Student: The target is a plasmid stabilization protein from Bacteroidota: MEKIIIYLPEVRIYFNDLMDVLFKQEYFGFMDSAEEYVLKIKSFIEENIATFPAKNTPVELQQYGEKYLTYKANEHTSWYIFFSQIEQNYFIKFITNNHTSLAAKLNIDY

The starting binder is a nanobody: QVQLVESGGGLVQAGDSLRLSCAASGRASDNSAIGWFRQALGKEREFVAVITNLFDWTYYTDSVKGRFTISRDNAKNTVYLQMNSLKPEDTAVYYCARIERFRLRGPELPSGYDYWGQGTQVTVSS

This is the structural model for those sequences.
């Protein structure tokens, strides 16, 4: 049974805004571009959401989904991807990174 | 095989609107993008706008920002350029082009695009 991944509108907007920021700041490594950076996040979600052990979302953040994934993009930046699951349907509802005040609520014991 | 066919060009008066279509064949990857370029008589081909397959990110050259809108209809495999408030300086042959591996550093460079349409003439009279 094949999984179905659905990116909710606010997540799609977030990715567009991220590409805008990265493009305007010309942020990239020597081998990466803004689009490739966002594509790596999308690929991580799609390759791992059904098999990678997701964490339970803290009660303060439950509006964003019952579980979240952590994607470590580099030594300084981690992405948190919040979702809900109904059978094999995965609804990606919110995304943020470790540099936001909202991420502090995840109680990152690391 | 990728083919791109532009349509919707014509003769209009300043202030009018026109919508160009770019019908694409073949399946596009997440890394691909469709851009619009234009070439006025005696000038170099210049970038107008681009839309990516990845989450429909858009980017416009400054002279058309706020007047032109690029969009995509995935069901028809078609990209549109809605051109509002047209000016005589918008007169050009408009080309759509496709890049198979989009890179944000150079969306404005024609040499980065792999496939080109044959062009459609847009003429804006004063």

Where do they meet?

Tutor: On a mostly helical target surface, where hydrophobic F15, M19, F23, V38 and L39 lie among charged R12, D20, E35 and K42. Numbering is sequential along each chain, not an antibody scheme. All structures and binding outcomes here are predicted, not measured.

Student: The starting nanobody is the current lead. Does D to S at position 30 (CDR1), with R to Y at 103 (CDR3), improve binding? D30 touches target L39 and salt-bridges K42; R103 has no steady contact.

Tutor: No, predicted binding is far worse, with no reliable placement on the target. Losing the salt bridge may contribute.

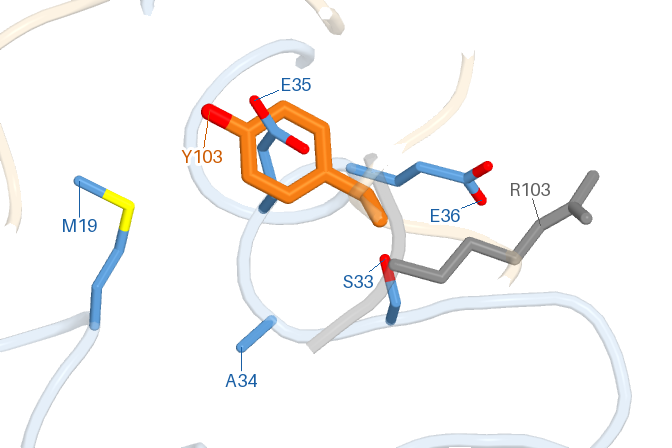
R to Y at 103, overlaid on the earlier pose near target A34 and E35, with the old side chain gray, the new orange and the target blue. These views use one predicted model apiece and draw its polar contacts as dashes; a bond that most other predictions lack is treated as absent in the text.

Student: Real talk, is F to Y at 55 (CDR2), with L to F at 104 (CDR3), bad news? F55 nestles among target Y7, R12, F15, V38 and K42, its backbone hydrogen-bonding to N16; L104 touches target F23 and A34.

Tutor: Yes, modelled binding suffers badly, and no convincing complex forms. Tyrosine's hydroxyl may be hard to bury in that pocket.

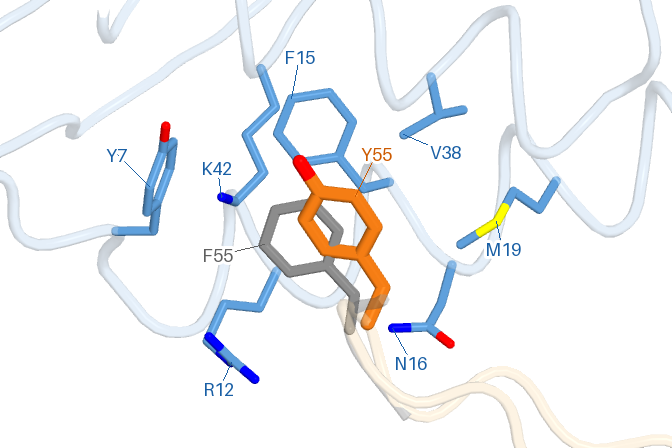
F to Y at 55, near target Y7 and F15.

Student: Is F to Q at 55, in that pocket, tolerated alongside F to Y at 102 (CDR3), which rests against target E35?

Tutor: No, much predicted affinity is lost, and the pose is uncertain. Polar glutamine probably cannot replace the ring's packing.

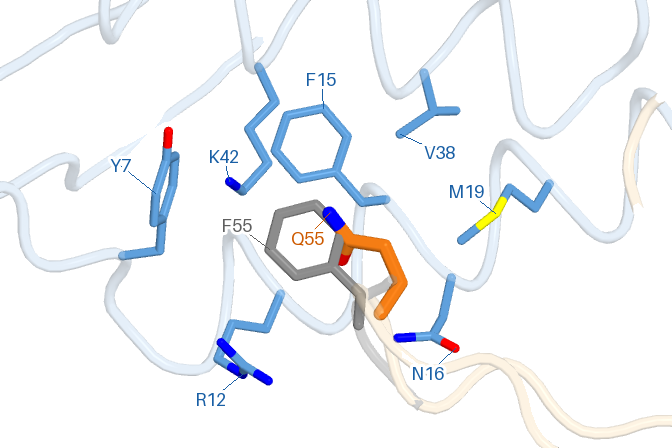
F to Q at 55, near target F15 and V38.

Student: Does F to Y at pocket position 55 improve binding with L to E at 104, beside target F23 and A34?

Tutor: No, computed binding is far worse, without a dependable pose. Besides the hydroxyl, placing charge against hydrophobic residues could be costly.

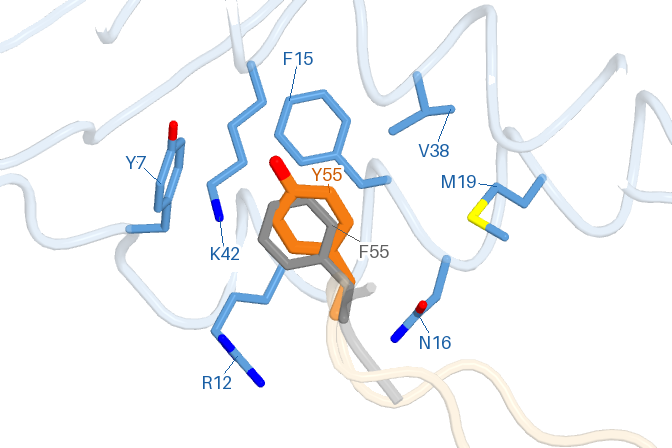
F to Y at 55, near target R12 and N16.

Student: Is that same L to E at 104 bad news with N to D at 31 (CDR1), which grazes target E35 and L39?

Tutor: Yes, predicted binding collapses, leaving no clear placement. Both new acids might be repelled by target E35.

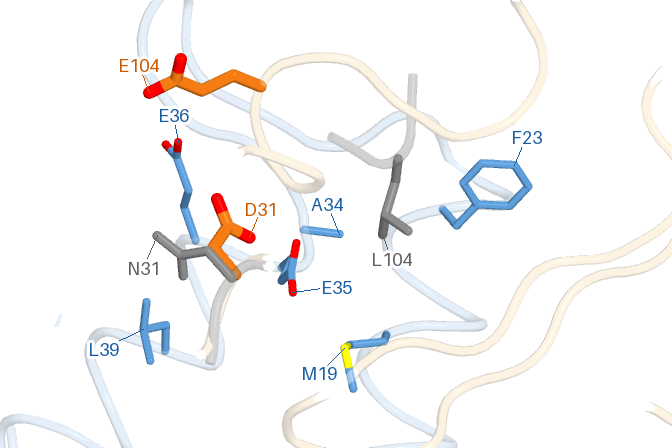
L to E at 104 and N to D at 31, near target F23 and E35.

Student: Are W to M at 57 (CDR2) and F to R at 102 tolerated? W57 covers target N16, M19 and F23, hydrogen-bonding to D20 and, through its backbone, N16; F102 touches target E35.

Tutor: No, expected affinity plunges, and the complex is unresolved. Methionine lacks tryptophan's broad ring and its hydrogen-bond donor, which may matter.

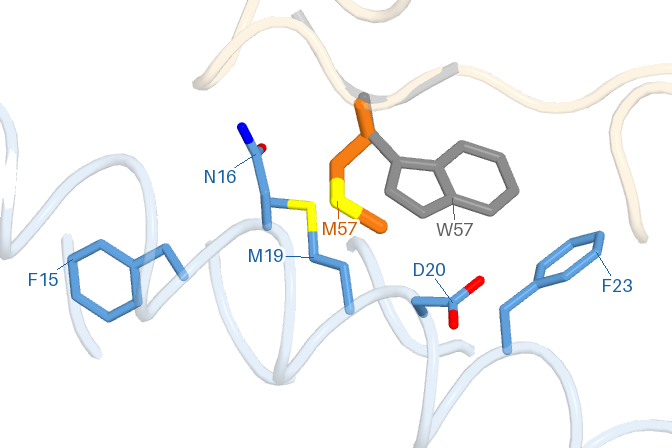
W to M at 57, near target D20 and F23.

Student: Does N to K at 31, with L to V at 54 (CDR2), improve binding? N31 brushes target E35 and L39; L54 presses against those, V38 and K42.

Tutor: No, modelled binding is much worse, with no trustworthy pose. Shorter valine may underfill that patch.

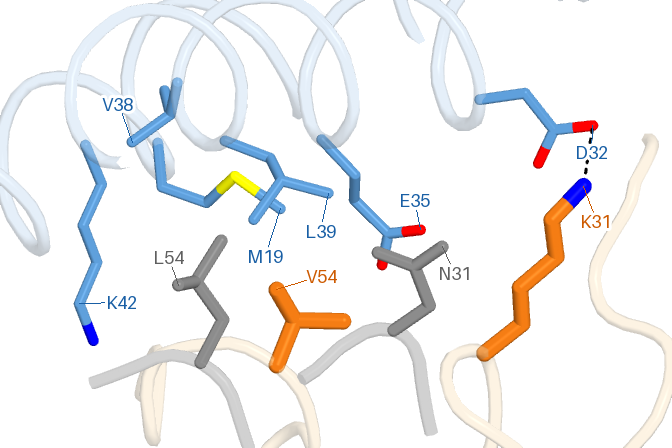
L to V at 54 and N to K at 31, near target E35 and L39.

Student: Is F to D at pocket position 55 bad news with R to A at 101 (CDR3), which skims target E36?

Tutor: Yes, predicted binding suffers greatly, and no firm placement emerges. Burying a charge beside target F15 and V38 is probably expensive.

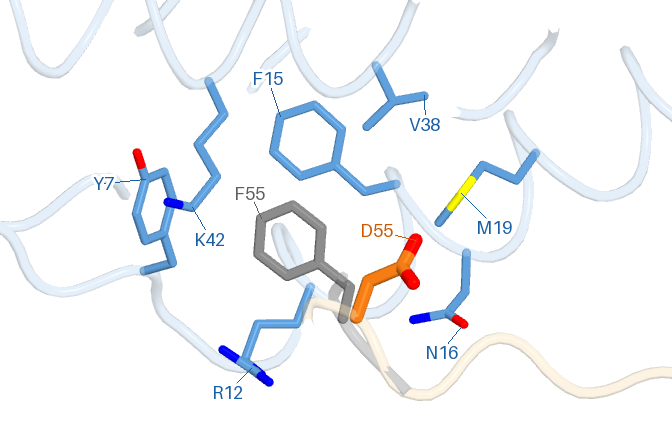
F to D at 55, near target F15 and V38.

Student: Is L to M at 54, against target V38 and L39, tolerated with R to F at 101, near target E36?

Tutor: No, computed affinity drops steeply, with no settled pose. Methionine is still hydrophobic, so the contacts offer no clear explanation.

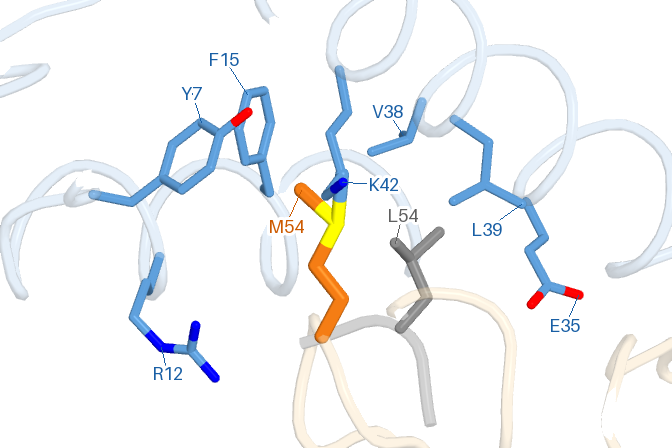
L to M at 54, near target V38 and L39.

Student: Does L to W at 104, with P to I at 107 (CDR3), improve binding? Both original residues touch target F23.

Tutor: No, predicted binding is far worse and the arrangement uncertain. Tryptophan might be too bulky, or losing proline might reshape the loop.

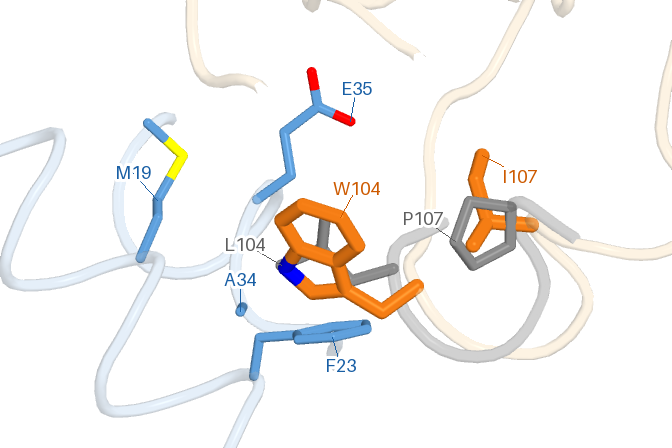
L to W at 104 and P to I at 107, near target F23.

Student: Is W to E at 57, over target M19 and F23, bad news with F to N at 102, against target E35?

Tutor: Yes, modelled binding falls sharply, without a credible complex. Two rings disappear, and glutamate may repel target D20.

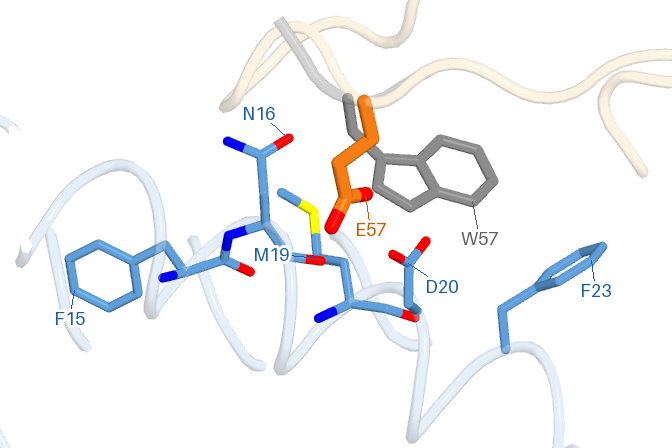
W to E at 57, near target M19 and D20.

Student: Are D to T at 56 and Y to F at 59, both in CDR2, tolerated? D56 grazes target R12 and N16; Y59 leans on target F23.

Tutor: No, much expected affinity is lost, and placement is unreliable. These modest contacts don't explain why.

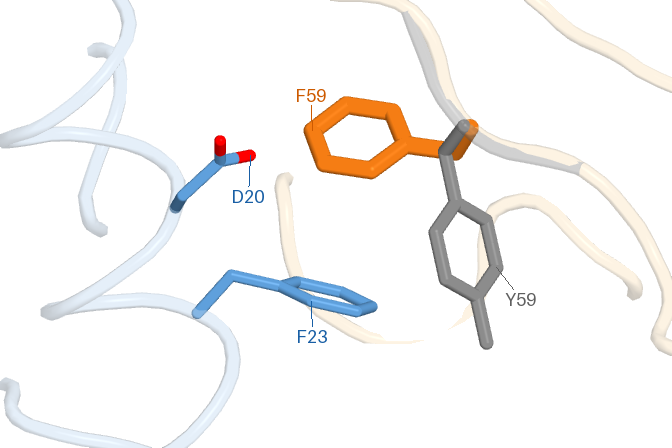
Y to F at 59, near target D20 and F23.

Student: Does F to L at 55, with W to Y at 57, improve binding? The original rings touch target F15 and F23, respectively.

Tutor: No, predicted binding is much worse, with no definite pose. Smaller side chains may leave gaps at both positions.

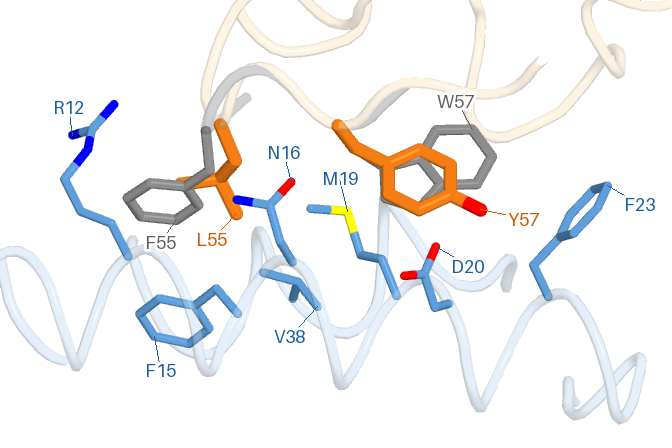
F to L at 55 and W to Y at 57, near target F15 and F23.

Student: Is F to L at pocket position 55 bad news with R to K at 105 (CDR3), which brushes target F28?

Tutor: Yes, computed binding suffers heavily, again without clear placement. Lysine preserves the charge, so suspicion falls on the missing ring.

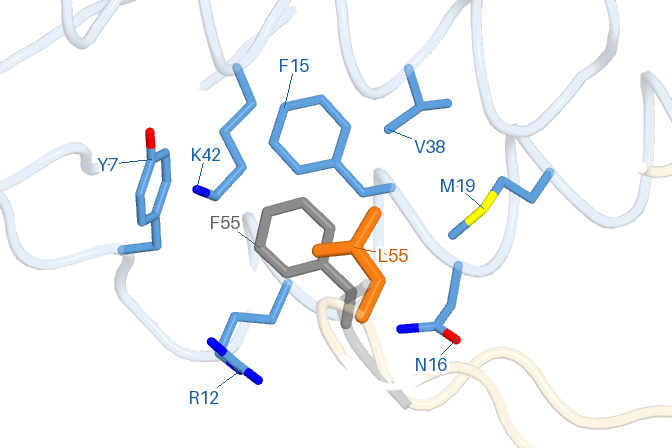
F to L at 55, near target Y7 and F15.

Student: Are F to L at 102 and L to F at 104 tolerated? F102 touches target E35; L104 touches target F23 and A34.

Tutor: Yes, and predicted affinity even improves, making this design the current lead. L102 still contacts target E35 and adds a backbone hydrogen bond to S33, while F104 only grazes target M31. The swap may seat CDR3 better, though neither substitution can be credited alone.

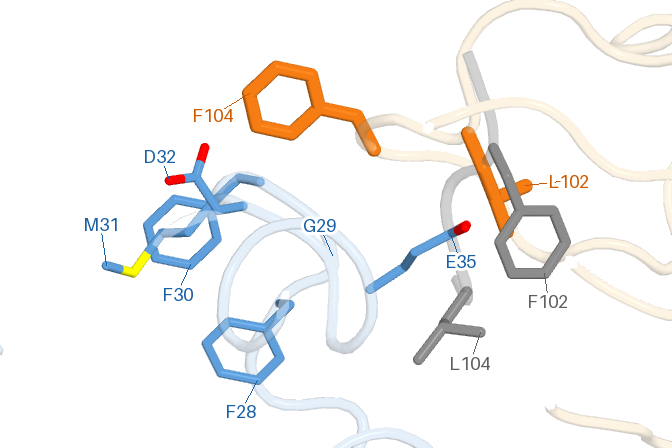
F to L at 102 and L to F at 104, near target M31 and E35.

Student: From that lead, does N to F at 31, with T to P at 52 (CDR2), improve binding? N31 skims target E35 and L39; T52 rests on E35.

Tutor: No, modelled binding is far worse. The nanobody sits differently, with F31 against target Y14, D17, L18 and V21, and P52 without steady contact. Proline may distort CDR2, or the new ring may favor another patch.

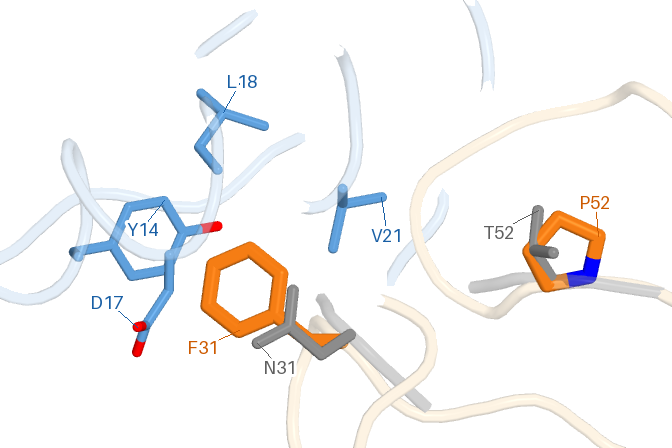
N to F at 31 and T to P at 52, with target Y14 and L18.

Student: Is L to I at 54 bad news with E to D at 100 (CDR3)? L54 contacts target E35, V38, L39 and K42; E100 has no steady target partner.

Tutor: Yes, predicted binding suffers severely, with no reliable pose. The contacts don't explain this, though E100 might support the loop's shape.

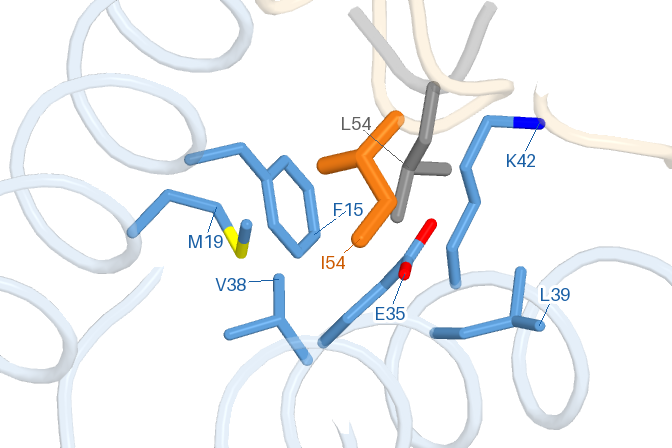
L to I at 54, near target V38 and L39.

Student: Are F to Y at 55 and D to L at 56 tolerated? In the current lead, F55's pocket also includes target M19, and D56 salt-bridges target R12.

Tutor: No, expected affinity plummets, and no convincing complex remains. The added hydroxyl and lost charge pair could both contribute.

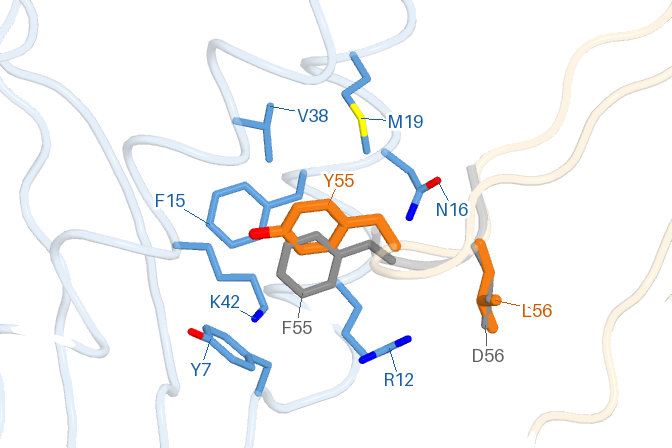
F to Y at 55 and D to L at 56, near target R12 and F15.

Student: Does L to I at 54, against target E35, V38, L39 and K42, improve binding with P to L at 107, against target F23?

Tutor: Yes, predicted binding improves greatly, and this becomes the current lead. The pose shifts: I54 trades target E35 for M19, L107 keeps target F23, and F104 gains target M19 and L22. Binder D30 moves its packing from target L39 to K42, and W57 loses its backbone bond to target N16. Fuller hydrophobic packing probably outweighs those losses. Since I54 also appears in a much poorer design, its accompanying substitution seems to matter.

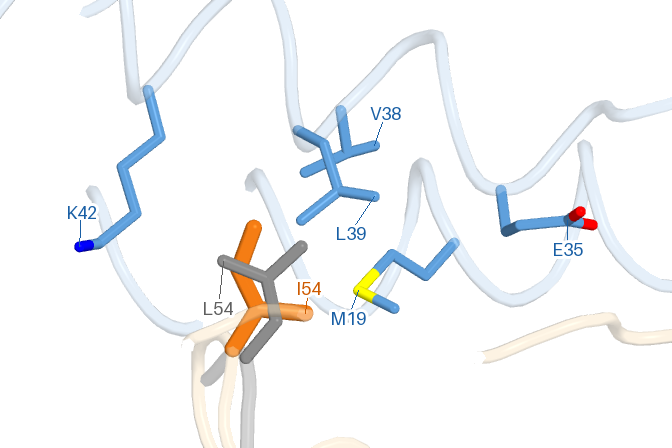
L to I at 54, near target M19 and V38.

Student: Which design is best overall, and what does this target want?

Tutor: That one, carrying I54, L102, F104 and L107, is predicted to bind far better than the start: QVQLVESGGGLVQAGDSLRLSCAASGRASDNSAIGWFRQALGKEREFVAVITNIFDWTYYTDSVKGRFTISRDNAKNTVYLQMNSLKPEDTAVYYCARIERLRFRGLELPSGYDYWGQGTQVTVSS

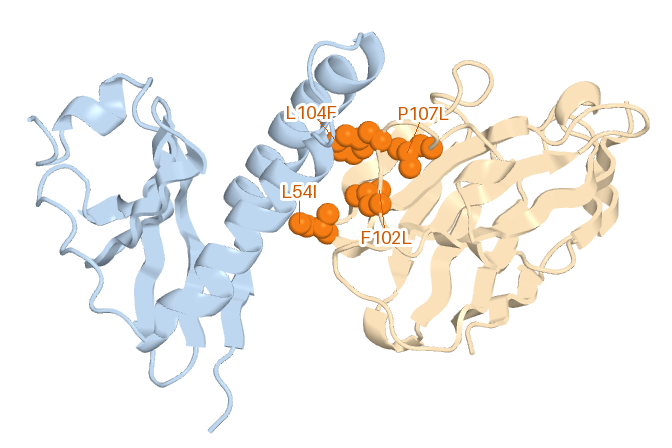
The final complex, with the target pale blue, the binder pale orange and substituted side chains as orange spheres.

The predictions favor a hydrophobic core built on CDR2: phenylalanine at 55 among target Y7, F15 and V38, tryptophan at 57 covering target M19 and F23 while bonding to D20, and isoleucine at 54 against target V38 and L39. In CDR3, they favor leucine at 102 against target E35, phenylalanine at 104 across target M19, L22, F23 and A34, and leucine at 107 joining binder Y59 on target F23.

Complementary charges surround this core: binder D30, D56 and R105 pair with target K42, R12 and D32, respectively.

The predictions disfavor replacing F55 or W57, putting acids into the hydrophobic contacts, and removing salt bridges. Because every design changes two positions, each of these preferences remains an inference.